How does a small protein grip a surface that combines exposed backbone, hydrophobic patches and a cluster of charges? This site on a bacterial DUF6036 domain-containing protein posed all three problems to a 77-residue minibinder. All complexes described here were modeled, and the binding outcomes were predicted from them, not measured.

Target sequence: MDETKAVLPQGWRDRLVFVAGENTRFVRGWCLEIYDLAISKYVAGREKDLDYTRSLARHGMATRSLLEQRLEGTSLDPGVRVRIAGRIQRDFAVAPGDAG

Starting binder: MREIARQIISRARQYLREHAFRPPDGPPSAIAHFELPDGRIVAFEFEESPEGRLTVEGHSDNAAEVAAEIERVLAEE

Computed backbone of the complex, before any changes:
């Protein structure tokens, strides 16, 4: 029985962001914390996901060190882990001037 | 089921507009879990289009029925 399909860092449940408006009678909601969301998008790897995570890095909404910490806490095949780690480093790198 | 879908939509929009990161050149996005009145937990990915339309994708085995109802409610707006 699969309860969730997302690949997420250890401890993600404890970091959930509660989304309760003034009306909480029927449905309670929680969103992934931004670093855990980012890891899930790096793992999913769709073009739109990687556009999102690059924007997150380039606009200072995350630190590289914490994002790398979350990656280390995520169960992944070694090849997948290496590819994602490389992408994170490139997202935070100052471009060497390829486009000018 | 319709009431549940309406509350999920309301919470997702509130989070996307008030709390989520808003990329300058792309949609805000969130993955959210909701505890239903009967104790089940369902999960969805939400995005808001540049025009403000909400899209939903299920992220748990039991999400498909609820996602379909969410889409029906959104279509009525």

The binder's first strand paired with the target backbone at R28, W30 and L32, while its first helix lay across target V19, F26 and V27. A binder loop reached the target helix bearing Y52 and L56, and binder glutamates faced target K41, R46 and K48. Each variant was made from and compared with the baseline, the best design so far, and its substitutions were kept only if it ranked better.

The first variant, S29E with A30V and P37F, ranked worse than the start. Binder S29 had hydrogen-bonded to target K41. Glutamate formed a salt bridge there but also approached target D49, a repulsion that may have offset both the bridge and the new valine's contact with target C31.

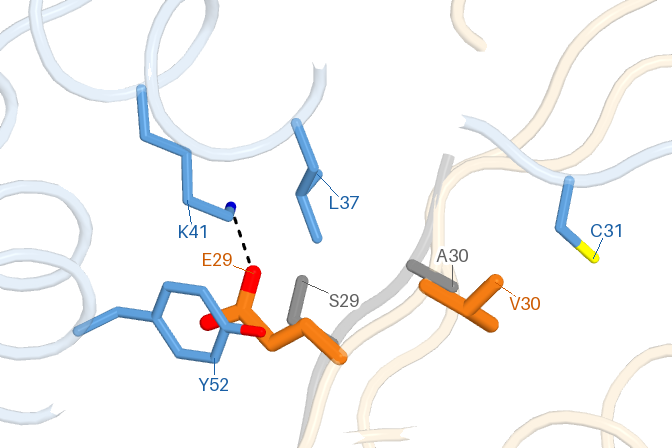
S29E and A30V, with old side chains gray, new ones orange, and target C31, L37, K41 and Y52 blue. Throughout, dashed lines are the polar contacts of just the one model drawn; a bond that most other predictions lack is treated as absent in the text.

F21M with P37A gave a poorer predicted binder. In the binder loop, F21 had rested against target Y52, S55, L56, H59 and M61. Methionine reached target I34 but gave up Y52, S55 and H59, suggesting that a flexible chain covered this patch less well than a broad ring.

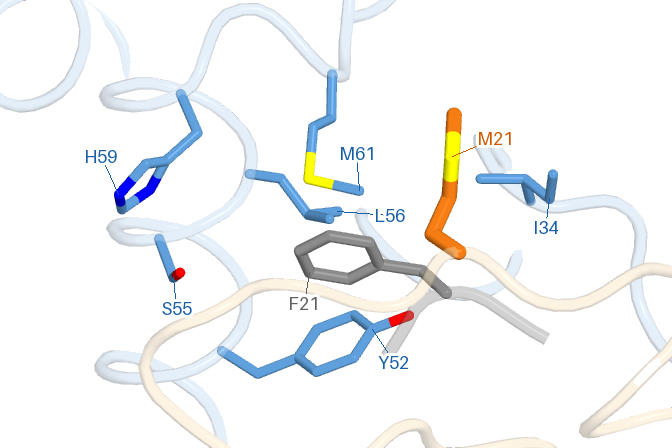
F21M among target I34, Y52, S55, L56, H59 and M61.

Q7E, A30T and H33F together ranked better and became the baseline. On the binder's first strand, F33 kept the histidine's contact with target W12 and added T4, L16 and L32, largely nonpolar company for a phenyl ring. Binder T30 touched target C31, and E7 hydrogen-bonded to the backbone of target F26 as well as V27. Any of the three could have contributed.

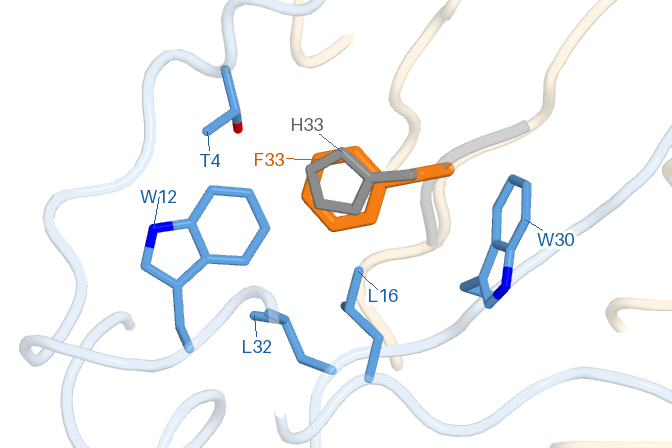
H33F with target T4, W12, L16, W30 and L32.

The combination of E7Q, R11L and F21I ranked far worse. Leucine lost the arginine's hydrogen bonds to the target backbone at V19 and V27, and isoleucine, like methionine earlier, let go of target Y52, S55 and H59. Glutamine still bonded to the target loop, though without a charge. These effects could not be separated.

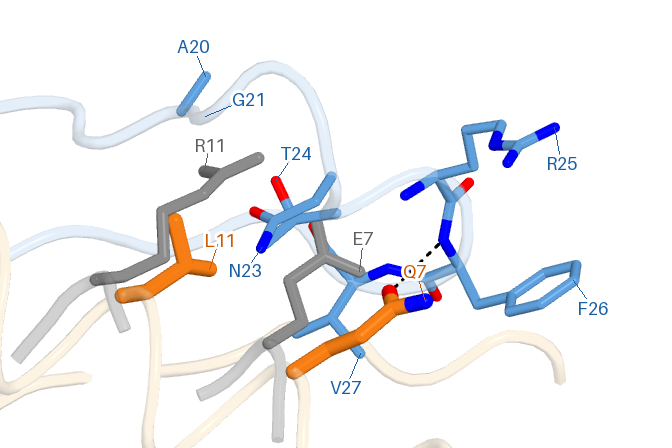
R11L and E7Q beside target A20, T24, R25, F26 and V27.

I4A, F33L and F34M made a much poorer predicted binder. Binder A4 no longer reached target F26, L33 lost target T4, L16 and L32, and M34 lost target G29. The backbone bond to target W30 survived, so thinner side-chain packing in several places was a plausible cause.

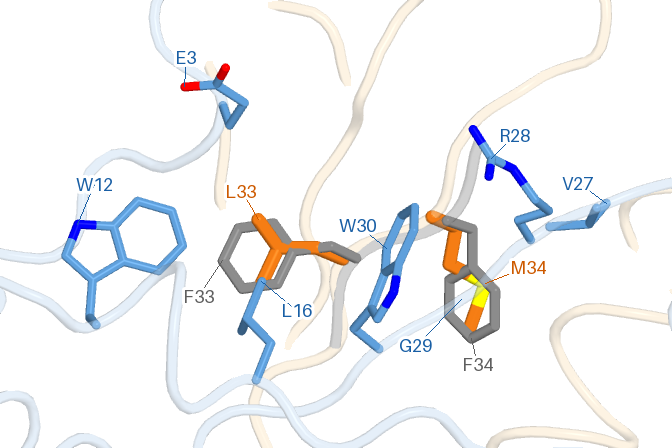
F33L and F34M near target W12, L16, V27, G29 and W30.

With Y15K and D25E, the design ranked worse. On the binder helix, Y15 had covered target V17, V19 and C31. Lysine lost V17 and brought a charge to a nonpolar surface, probably a poor match. In the binder loop, E25 bonded to target S55 through its backbone.

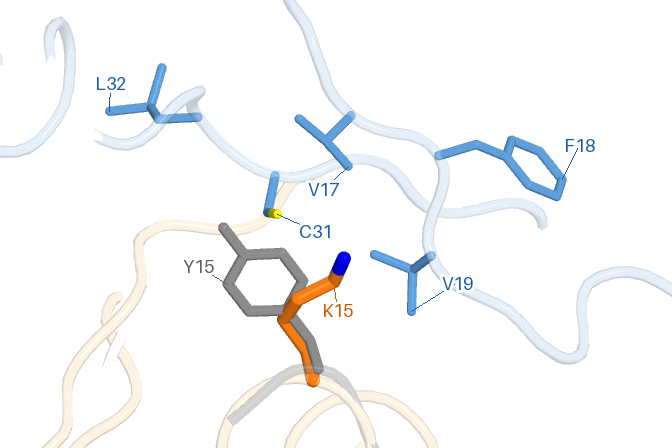
Y15K facing target V17, V19 and C31.

Y15M with D25N produced a better predicted binder, and both were carried forward. Methionine also lost target V17, but lay along G29, W30 and C31 while keeping V19. An uncharged, flexible chain may have suited this strand surface. Binder N25 dropped the hydrogen bond to target S55, which therefore seemed dispensable.

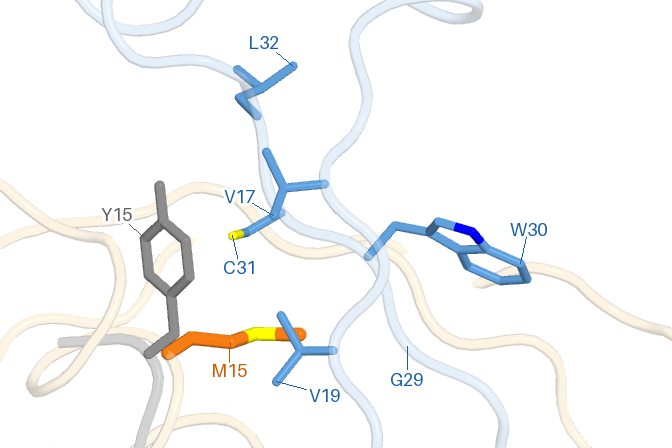
Y15M facing target V17, V19, G29, W30 and C31.

A variant carrying E7Q, Q14S and S29D ranked far worse. Binder E7 had hydrogen-bonded to the backbone of target R25, F26 and V27, whereas glutamine held only the F26 bond. Carboxylates are good acceptors for a run of backbone NH groups. Meanwhile, the short S14 lost a bond to target A20, and D29 formed a salt bridge with target K41 without rescuing the design.

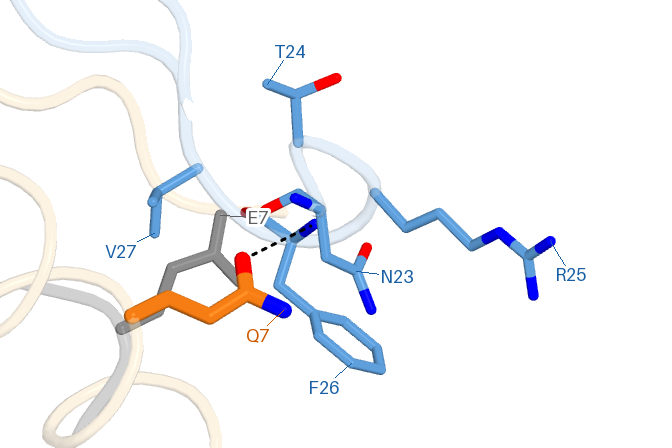
E7Q at the target loop from N23 to V27.

E7L, H19V and T30Y yielded a poorer predicted binder. Leucine's side chain cannot hydrogen-bond, and the bonds to the target loop disappeared. Farther along the binder helix, valine kept target C31 but lost V17 and V19. The tyrosine's contact with target C31 apparently did not compensate.

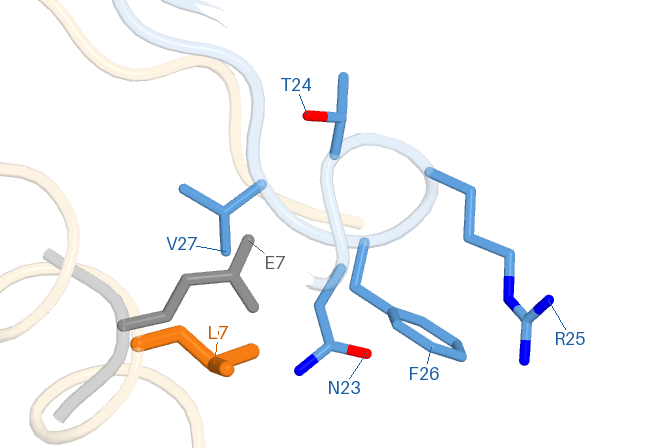
E7L beside target N23, T24, R25, F26 and V27.

R11I, E47D and H59R left the ranking about the same. Isoleucine gave up hydrogen bonds to target V19 and T24 yet still touched both, hinting that nonpolar contact could suffice. Binder D47 preserved the salt bridge to target K48, while R59 kept its backbone bonds but placed a positive charge near target R46.

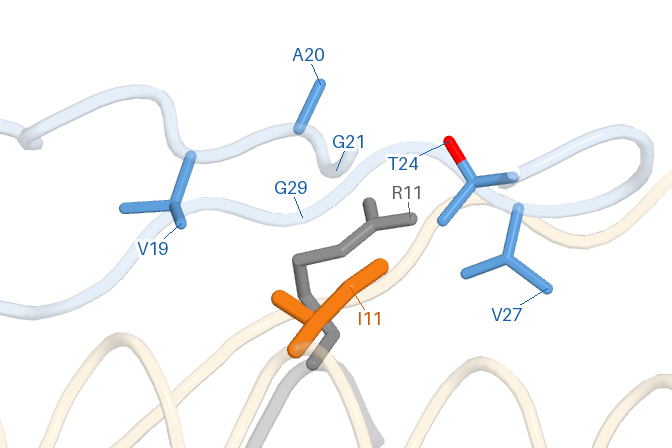
R11I with target V19, A20, G21 and T24.

The variant with F34Y, E35W and I41E ranked worse. Binder Y34 touched the same target residues as before, V27 and G29, but brought a hydroxyl to that nonpolar spot. Tryptophan maintained strand pairing with target R28 while losing the salt bridge to it. Either change may have outweighed the new bridge from binder E41 to target R13.

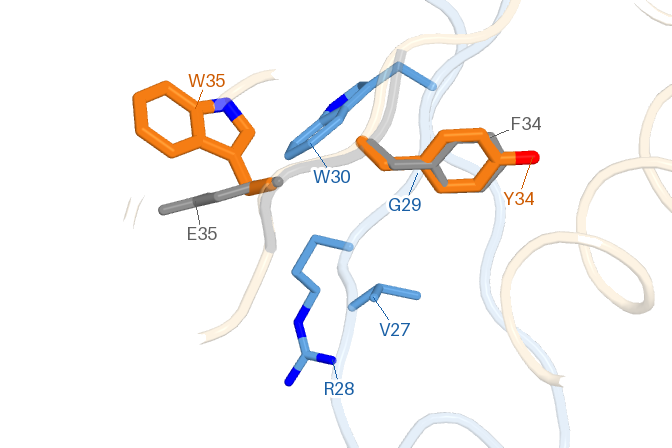
E35W and F34Y along target V27, R28, G29 and W30.

R11L, S49T and H59Q ranked better, giving a new baseline. Binder L11 lay against target V19 and T24, Q59 retained the backbone bonds to target T4 and K5, and T49 made no lasting contact. Binder I4 also shifted from target F26 to V27. The contacts did not clearly explain the gain. R11L had earlier appeared in a far worse variant, a reminder that a group's outcome says little about each member.

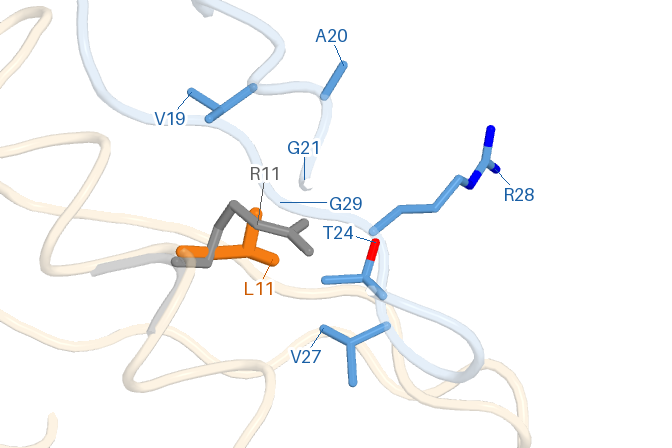
R11L near target V19, A20, G21 and T24.

Pairing F33L with E45R gave a comparable predicted binder, so the baseline stood. Leucine again lost target T4, L16 and L32. Arginine gave up salt bridges to target K41 and R46, but removed a repulsion with D49 and bonded to the T4 backbone. Either the substitutions offset each other, or the ring at binder position 33 mattered less than its contacts suggested.

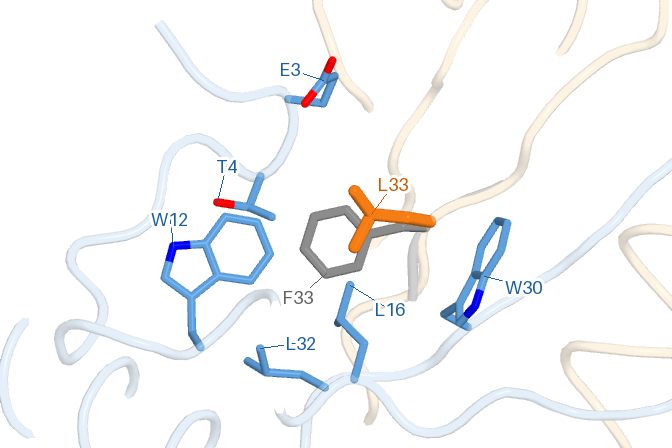
F33L among target T4, W12, L16, W30 and L32.

E3Q, I4V and F21S ranked worse. The two helix substitutions preserved their contacts with target F26 and V27. Serine, however, lost the whole patch that the phenylalanine had covered and touched only target I34, making it the likeliest cause.

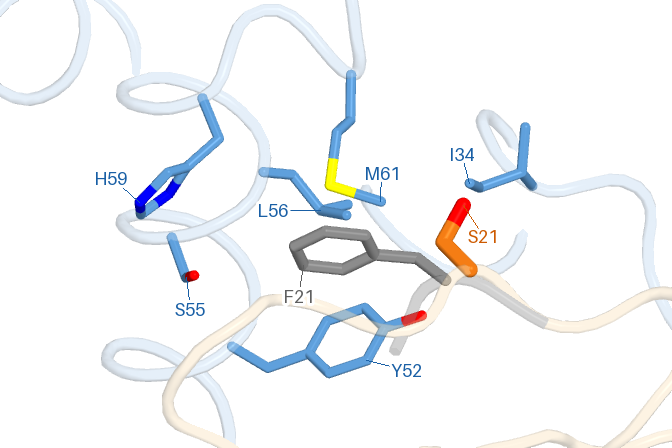
F21S with target I34, Y52, S55, L56, H59 and M61.

After E7D, P37M and D61E, the ranking was essentially unchanged. The shorter aspartate still bonded to the backbone of target R25 and F26, though not V27, consistent with a carboxylate being the useful feature. Binder M37 touched target F26 as proline had, and E61 lost the salt bridge to target K5.

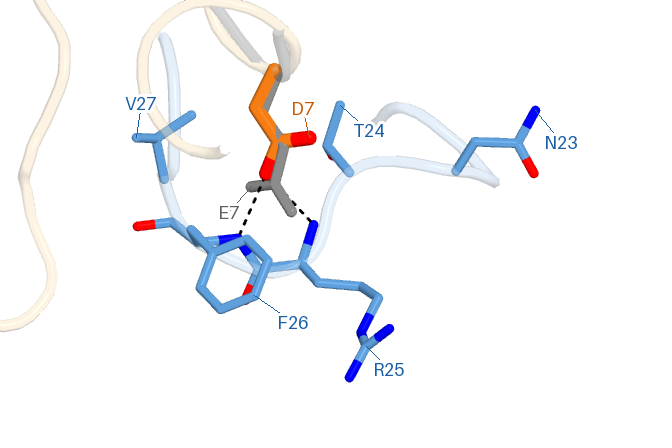
E7D beside target T24, R25, F26 and V27.

P27W, E47M and E57M resulted in a poorer predicted binder. The methionines removed salt bridges to target K48 and R46. Binder W27 and M47 both lay against target K48, but that packing probably could not replace the charge pairing.

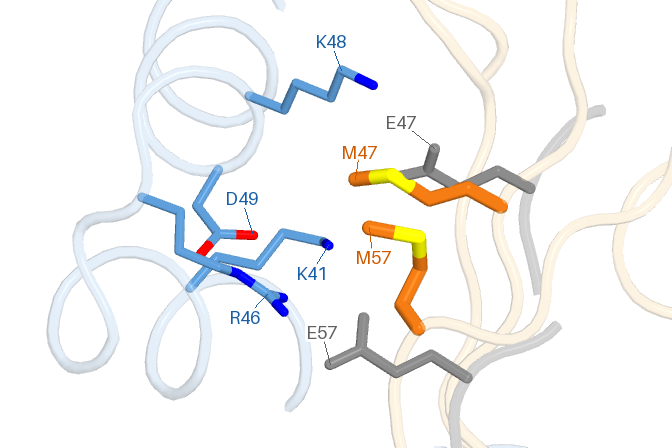
E47M and E57M near target K41, R46, K48 and D49.

The best design overall carried Q7E, R11L, Y15M, D25N, A30T, H33F, S49T and H59Q. It was a far better predicted binder than the start, and its interface was modeled with confidence.

Final binder: MREIAREIISLARQMLREHAFRPPNGPPSTIAFFELPDGRIVAFEFEETPEGRLTVEGQSDNAAEVAAEIERVLAEE

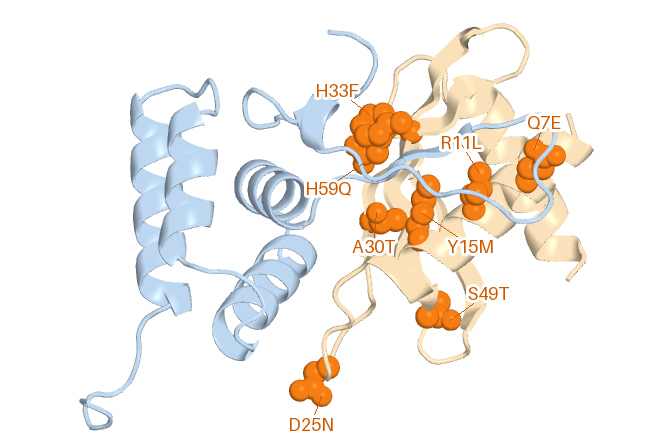
The final complex, with the target pale blue, the binder pale orange and side chains that differ from the start as orange spheres.

The predictions favored a binder strand paired with the target through positions 31, 33 and 35, with hydrophobic side chains around it. These included phenylalanine at 34, methionine rather than lysine at 15, and leucine at 11, where arginine's hydrogen bonds were dispensable. Phenylalanine at 33 packed most widely, although leucine was tolerated in one setting. In the binder loop, the preference was for phenylalanine at 21, spread over the target helix, since every variant replacing it ranked worse.

Among polar binder positions, the predictions favored a carboxylate at 7 for the target loop backbone, and acids at 35, 47 and 57 opposite target R28, K48 and R46. They disfavored variants that neutralized these acids, or that replaced serine at 29 with an acid despite the salt bridge gained. Because substitutions always came in groups, each preference remained an inference. Together they pointed to keeping the nonpolar patches covered and placing negative charge selectively.